Reshaping a nanobody against a bacterial VOC domain-containing protein

A tyrosine in a loop of the target, a bacterial VOC domain-containing protein, lay against isoleucines from the CDR2 loop of the starting nanobody. The rest of the site mixed nonpolar side chains, charged groups and exposed backbone. All structures and outcomes here came from computer prediction, and none was measured in the laboratory.

Target sequence: MSQSLFLVTLVVDDYDRAKDFYCGALGFDCLQDDVQPDGKRWVVVGPTGEDGAAFLLAQAANDRQMAAMGNQTGGRVGFFLKTDDFARDHSSMLANGVQFLEGPRHEVYGTVAVFSDPYGNTFDLIEHVAG

Starting nanobody: QVQLVESGGGVVQPGRSLRLSCAASGFTGGFIRMGWYRQAPGKQRELVASIIPLISGANYADSVKGRFTISRDNSKNTMYLQMNSLKPEDTAVYYCATQRFSPSSYETYDHWGQGTQVTVSS

A model of the two together, with the target as the first chain:
């Protein structure tokens, strides 16, 4: 039996602004970018070489969706980006202008710091202790 | 410690304009989301306008769309609310607030200013 969660929706203001952050600043791949017959775009971005979930970018279509942008979890850290080298990726992300909301923490389970995308969605960047 | 100080409130006649300012001090990181709220006597505090600073994405309550404009001066850590075509129903204490991240509680929370009174009456 095989199941997986493969897409997580992010509500964004503009597909291309969001692609610039995720693919440019974070180094994700643009896995799909297709215009549908109904005028919607199907835009999928995800980390390079990972078998994890990817993001489906969804352009806000009304005021309620605009208000939820960057606030899909009510203030909880919503996403967890695993890395094999925290120092490399933390430095690269800072150089690319990614806003970190705290300095690195060294926990029993690994090294972690919370960062934000341009919308206010909060992420762990986390390197687990080798195990 | 972050402090938010509102200014620019006052008494004006209907149809006139005011510009509110919210100055932030003691800040040691970026703001995630900022906004203006208002509370009239005997009513609950309501959102007036919010902005996501990094994308300048603004959202407005229906009652103020087309009349109020939220903006931010990135160089001064100051947020503004331009209020045009003021009506008596806009009378309220106006508060600025910002969403911040707390490493100790591992979640975001709202930090509030003290408020500034706006009164619109003939």
């Amino acid at each position: 039996m095989s199941q997986s969660l493969f897409l997580v929706t992010l509500v964004v203001d503009d597909y291309d602004r969001a692609k610039d952050f995720y693919c440019g600043a974070l180094g994700f791949d643009c896995l799909q970018d297709d215009v549908q017959p109904d005028g919607k775009r199907w835009v999928v971005v995800g980390p390079t070489g990972e078998d994890g979930a990817a993001f489906l970018l969804a352009q806000a279509a009304n005021d309620r969706q605009m208000a939820a942008m960057g606030n899909q979890t009510g203030g909880r850290v919503g996403f967890f980006l695993k890395t094999d080298d925290f120092a490399r990726d933390h430095s690269s992300m800072l150089a690319n202008g990614v806003q970190f909301l705290e300095g690195p923490r060294h926990e029993v389970y690994g090294t972690v710091a919370v960062f934000s995308d341009p919308y206010g969605n909060t992420f762990d960047l986390i390197e687990h202790v080798a195990g | 410690q972050v402090q938010l100080v509102e200014s620019g409130g006052g008494v004006v006649q209907p149809g006139r304009s005011l510009r509110l300012s919210c100055a932030a001090s003691g800040f040691t990181g970026g703001f995630i989301r900022m906004g203006w709220y208002r509370q009239a006597p005997g009513k609950q505090r309501e959102l007036v306008a919010s902005i996501i600073p990094l994308i300048s994405g603004a959202n407005y309550a229906d009652s103020v769309k087309g009349r109020f404009t939220i903006s931010r001066d990135n160089s001064k850590n100051t947020m503004y609310l331009q209020m045009n075509s003021l009506k008596p129903e806009d009378t309220a204490v106006y508060y600025c607030a910002t969403q911040r991240f707390s490493p100790s509680s591992y979640e975001t929370y709202d930090h509030w200013g003290q408020g500034t009174q706006v009164t619109v009456s003939s």

Residues are numbered sequentially along each chain, without an antibody numbering scheme. Every mutant was made from the best nanobody so far, called the template, and compared with it.

The first mutant changed I to L at position 32 in CDR1, where isoleucine rested on target L101 and G120. The result was a predicted gain, and this became the template. Leucine kept the same partners, while binder R33 added a hydrogen bond to the backbone of target A67. Moving the side chain's branch point may have let the loop settle more comfortably.

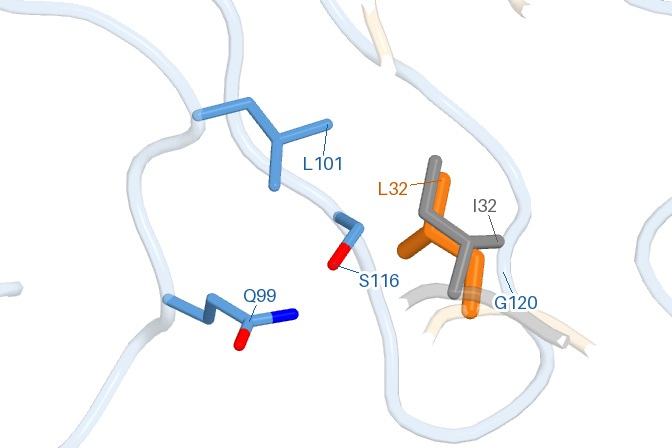
I to L at position 32, with the old side chain gray, the new one orange, and target L101 and G120 blue. These views use one predicted model apiece and draw its polar contacts as dashes; the text follows the consensus of the predictions, so the two can differ.

Next came I to Y at position 55 and Y to V at position 106. I55 in CDR2 touched target D13, R17, M69 and Y119, while Y106 in CDR3 lay on target V77 and hydrogen-bonded to D124. The pair was expected to hurt badly. No reliable binding arrangement emerged. Valine could not supply the hydrogen bond, and tyrosine may have crowded position 55.

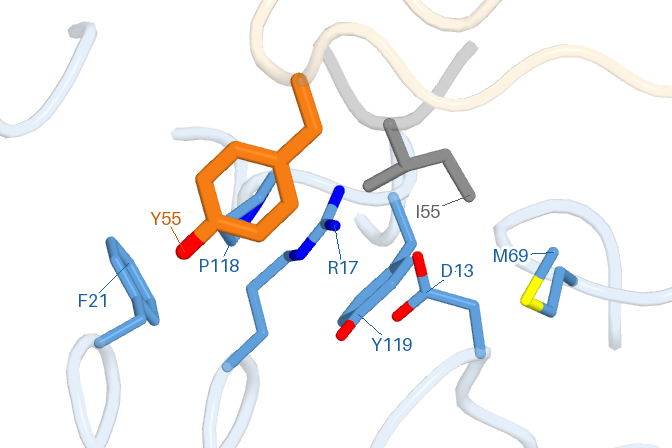
I to Y at position 55, near target D13, R17, M69 and Y119.

Another mutant combined I to F at position 55, on that same patch, with E to D at position 107, where glutamate leaned on target R76. A large loss was predicted, and the nanobody could not be placed with confidence. Either a bulky ring or the shorter reach of aspartate could have been responsible.

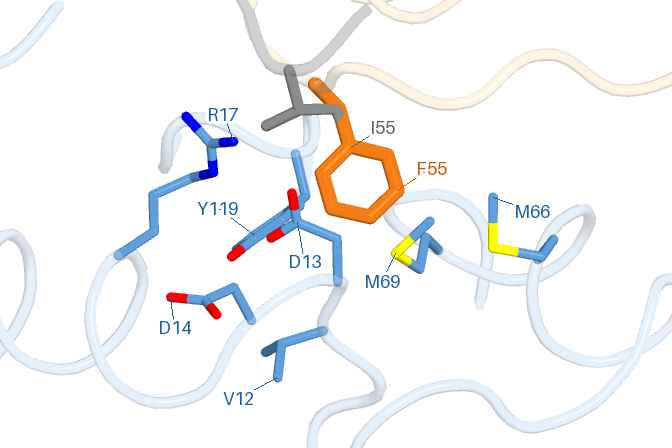
I to F at position 55, laid onto the template's pose beside target D13, R17 and Y119.

R to I at position 33 was paired with Y to Q at position 106. The arginine hydrogen-bonded to the backbone of target A67 and M69, and the tyrosine met target V77 and D124. This brought a large predicted loss and an uncertain pose. Isoleucine's side chain cannot donate hydrogen bonds and glutamine lacks a ring for packing, so both changes may have contributed.

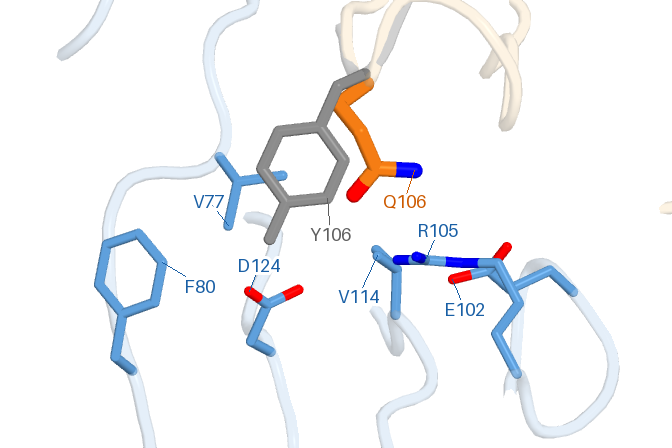
Y to Q at position 106, near target V77 and D124.

L to Q at position 54 altered a CDR2 residue that sat against target P118. It was expected to hurt greatly. The complex was too uncertain to read contacts from, though a polar amide may have been a poor substitute for leucine's packing on this template.

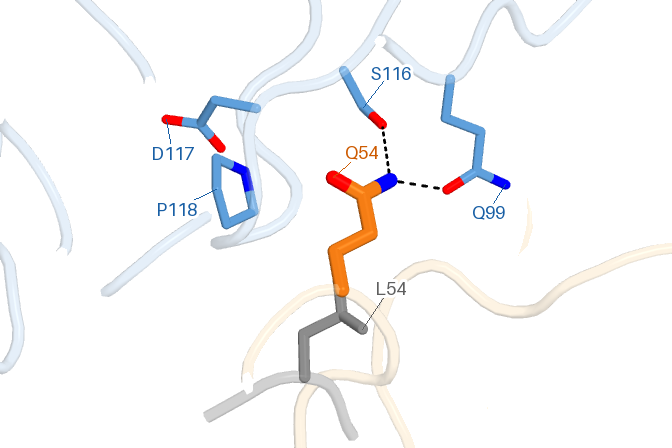
L to Q at position 54, beside target S116, D117 and P118.

R to K at position 33 accompanied T to V at position 108. R33 bonded to the backbone of target A67 and M69, while T108 in CDR3 lay on target G75 and bonded to it through both backbone and side chain. The predicted loss was large, with no dependable pose. Lysine keeps the charge but has fewer donor groups, and valine keeps the shape but lacks the hydroxyl, so lost hydrogen bonds were a plausible cause.

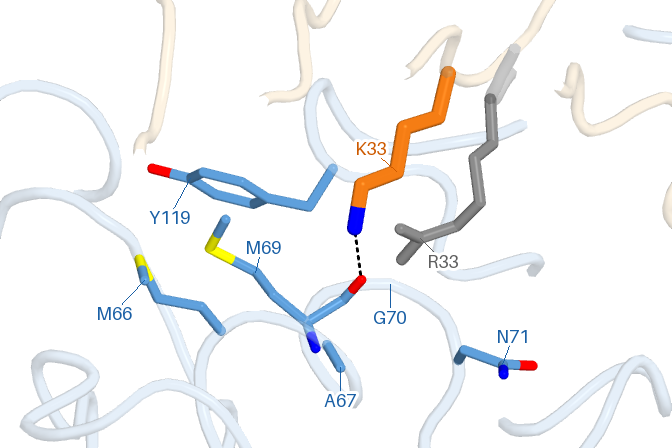
R to K at position 33, near target A67 and M69.

The next mutant carried G to A at position 30 in CDR1 and G to L at position 57 in CDR2. The backbone of G30 hydrogen-bonded to target Q99, and G57 only grazed target M66. The changes were expected to help, and both entered the template. A30 rested on Q99, while L57 reached target D13, M66 and M69. Binder I55 gave up D13 and M69, and R33 lost its bond to target A67. Leucine plausibly covered surface that glycine could not, although its effect was not separated from alanine's.

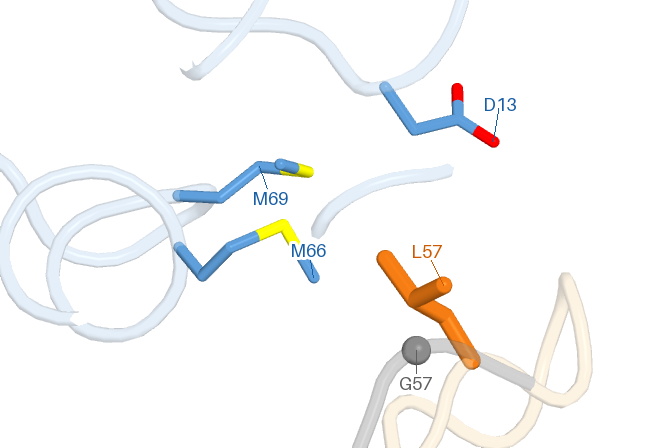
G to L at position 57, beside target D13, M66 and M69.

Y to R at position 106 came with T to Y at position 108. The old tyrosine met target V77 and D124, and the threonine held target G75. A predicted loss followed. R106 formed a salt bridge with D124 and a backbone bond with V77 but lay close to target R105. Y108 kept G75 and added target T122 and G120. Repulsion between the arginines may have outweighed the new contacts.

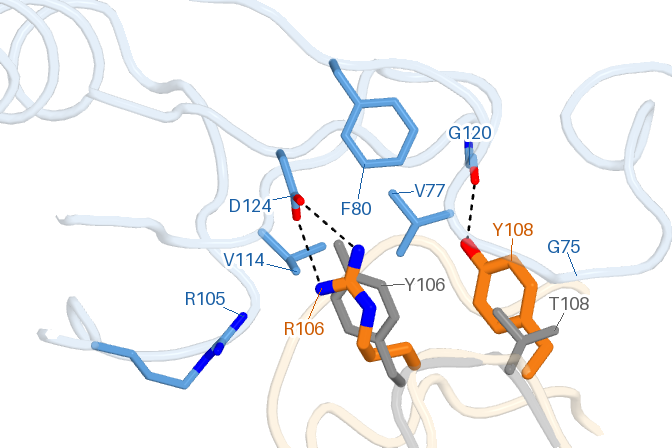
Y to R at position 106 and T to Y at position 108, with target G75, V77, R105 and D124.

L to Q at position 54 returned, now with F to Y at position 101 in CDR3. The leucine touched target P118, and the phenylalanine covered target V77, L101 and V114. Together they gave a predicted gain, and both were kept. Q54 stayed on P118 and hydrogen-bonded to target S116 and the backbone of D117. Y101 exchanged V77 for target E102, while binder Y106 and T108 added contacts with target D124 and G75. Since glutamine alone had fared badly earlier, its value probably depended on Y101 or on the intervening changes at positions 30 and 57.

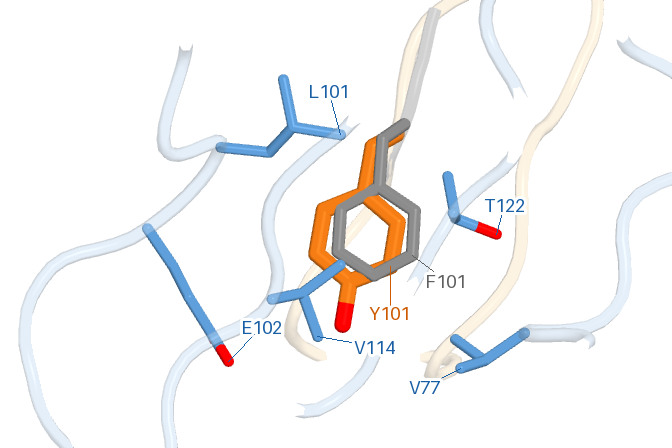
F to Y at position 101, among target V77, L101, E102 and V114.

Q to N at position 54 was joined by Y to G at position 106. The glutamine bonded to target S116 and D117, and the tyrosine lay across target V77, V114 and D124. This was expected to hurt. N54 kept target P118 but bonded to Q99 instead, and G106 merely brushed V77. The shorter amide probably fell short of its former partners, while glycine left the tyrosine's patch bare.

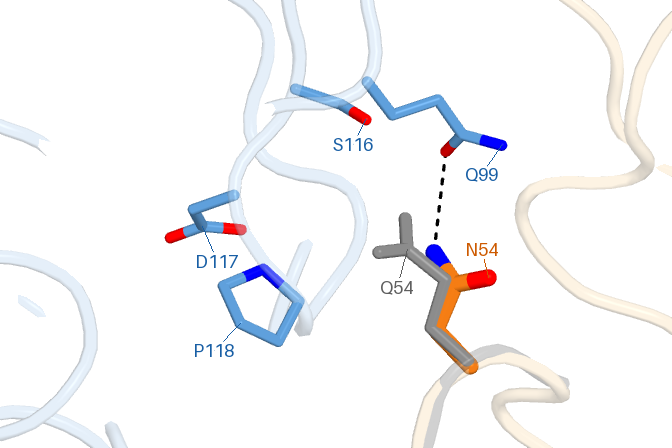
Q to N at position 54, with target Q99, S116, D117 and P118.

Then came I to Y at position 52 in CDR2 and T to L at position 108. The isoleucine rested on target M69 and Y119, and the threonine bonded to target G75. The mutant showed a large predicted loss. Y52 added a bond to the M69 backbone, and L108 reached target T122 but lacked threonine's side-chain bond. Other contacts appeared, yet binder Q54 lost its bonds to target S116 and D117, and L57 left target M66. The larger residues may have shifted the whole nanobody.

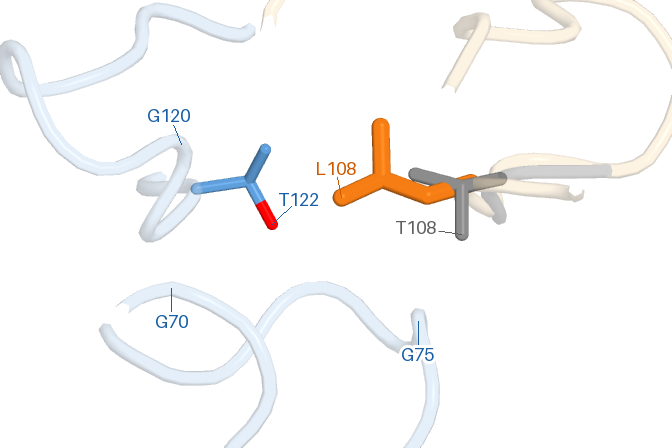
T to L at position 108, near target G75 and T122.

Y to I at position 101 replaced the ring lying on target L101, E102 and V114. This single change was expected to hurt severely, and it left the pose unresolved. A short, branched side chain probably could not span the surface that phenylalanine and tyrosine had covered.

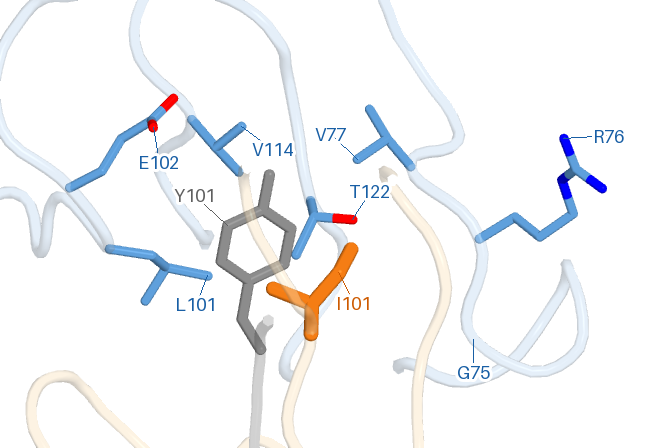
Y to I at position 101, facing target L101, E102 and V114.

A to Q at position 30 was tested with Q to H at position 54. The alanine by now only skimmed target Q99, while the glutamine engaged target S116, D117 and P118. A large loss was predicted, with no trustworthy arrangement. Histidine's rigid ring may have missed the amide's hydrogen bonds, though added bulk at position 30 could also have mattered.

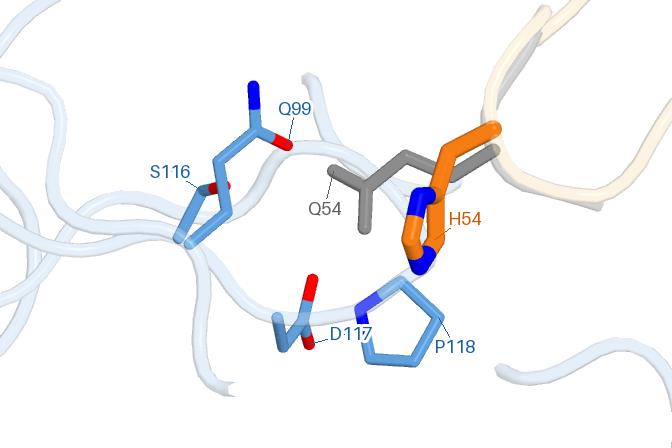
Q to H at position 54, beside target S116, D117 and P118.

R to Y at position 33 and Y to V at position 106 replaced the residues that bonded to the backbone of target M69 and to target D124, respectively. The outcome was a large predicted loss. No contacts could be read reliably, but disturbing two separate polar anchors was a likely reason.

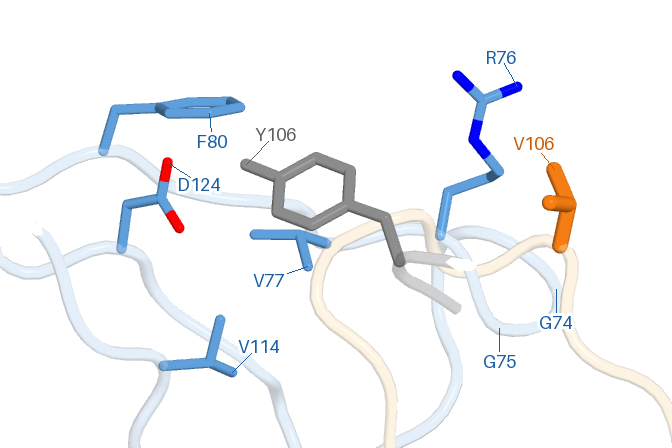
Y to V at position 106, laid onto the template's pose near target V77, V114 and D124.

P to G at position 103 changed a CDR3 residue in faint contact with target L101 and E102. It was expected to hurt greatly, and the placement became uncertain. So light a contact hardly explained this. Proline restricts the backbone whereas glycine frees it, so the loop may have lost its shape.

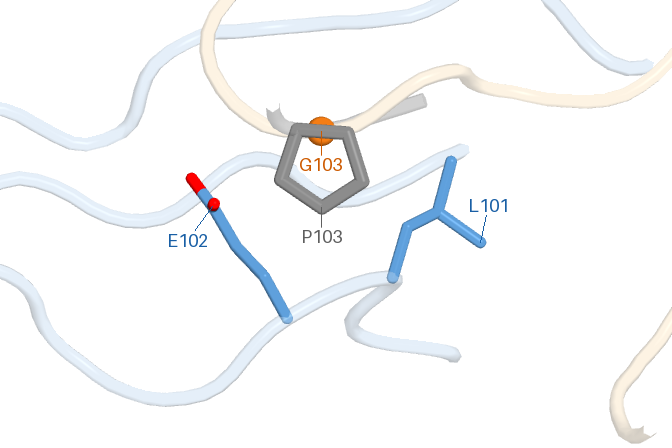
P to G at position 103, near target L101 and E102.

Y to M at position 101 was combined with Y to R at position 106. The first ring covered target L101, E102 and V114, and the second target V77, V114 and D124. The prediction was a loss. M101 touched target V77, L101 and T122, while R106 again formed a salt bridge with D124 close to target R105. Binder P103 and E107 gained contacts, but these apparently did not offset the missing rings or the like charges.

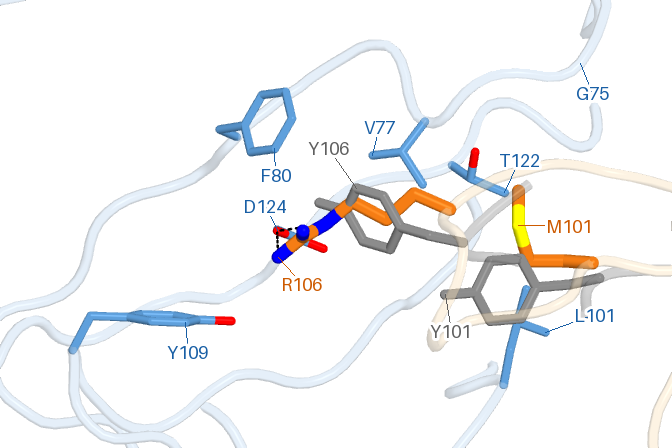
Y to R at position 106 and Y to M at position 101, with target V77, L101, T122 and D124.

P to V at position 53 in CDR2 and Y to L at position 109 in CDR3 involved residues with no lasting contact with the target. The pair produced a predicted gain and joined the template. Neither new residue made steady contact either. Binder Q54 added a hydrogen bond to target Q99, while L57 left target M66, E107 left target R76, and T108 lost its side-chain bond to target G75. These contacts did not clearly explain the gain, which may have come from altered loop shape.

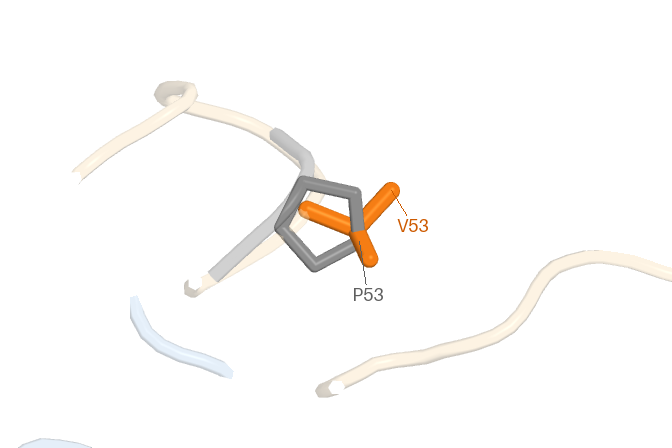
P to V at position 53, with no target residue near enough to draw.

R to Y at position 33 was tried with L to N at position 57. The arginine bonded to the backbone of target M69, and the leucine lay on target D13 and M69. This was expected to hurt badly, and no convincing pose was found. Both changes plausibly loosened the hold around M69.

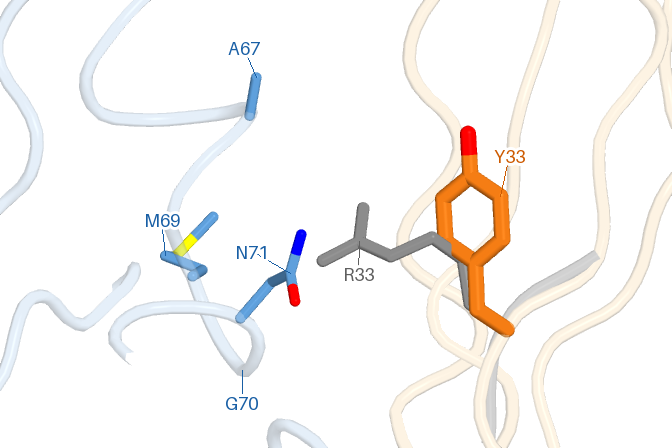
R to Y at position 33, near target A67, M69 and G70.

The best design overall was the template carrying A30, L32, V53, Q54, L57, Y101 and L109. It represented a large predicted gain over the start, and its interface was modelled with confidence.

Final nanobody: QVQLVESGGGVVQPGRSLRLSCAASGFTGAFLRMGWYRQAPGKQRELVASIIVQISLANYADSVKGRFTISRDNSKNTMYLQMNSLKPEDTAVYYCATQRYSPSSYETLDHWGQGTQVTVSS

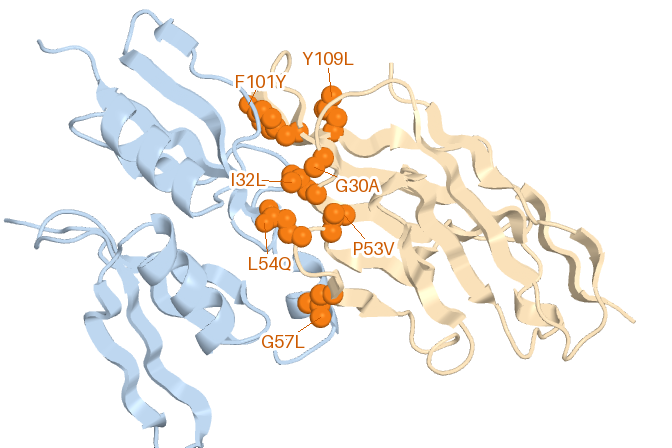
The whole final complex, with the target pale blue, the binder pale orange, and side chains that differ from the start as orange spheres.

The predictions favored a binder with aliphatic side chains in CDR1 and CDR2: leucine at 32 on target L101 and G120, isoleucines at 52 and 55 around target Y119, and leucine at 57 on target D13 and M69. Among these they favored arginine at 33 for the backbone of target M69, and glutamine at 54 for target Q99, S116 and D117, though the glutamine worked only alongside other changes. In CDR3 they favored an aromatic ring at 101 over target L101 and V114, proline at 103, tyrosine at 106 to cover target V77 and bond to D124, and threonine at 108 against target G75.

The clearest things to avoid, each tested alone, were isoleucine at 101 and glycine at 103. Paired changes also argued, less firmly, against replacing R33, Y106 or T108, against rings at 52 and 55, and against a positive charge near target R105. Extra contacts did not guarantee a predicted gain, and loop residues that scarcely met the target still mattered.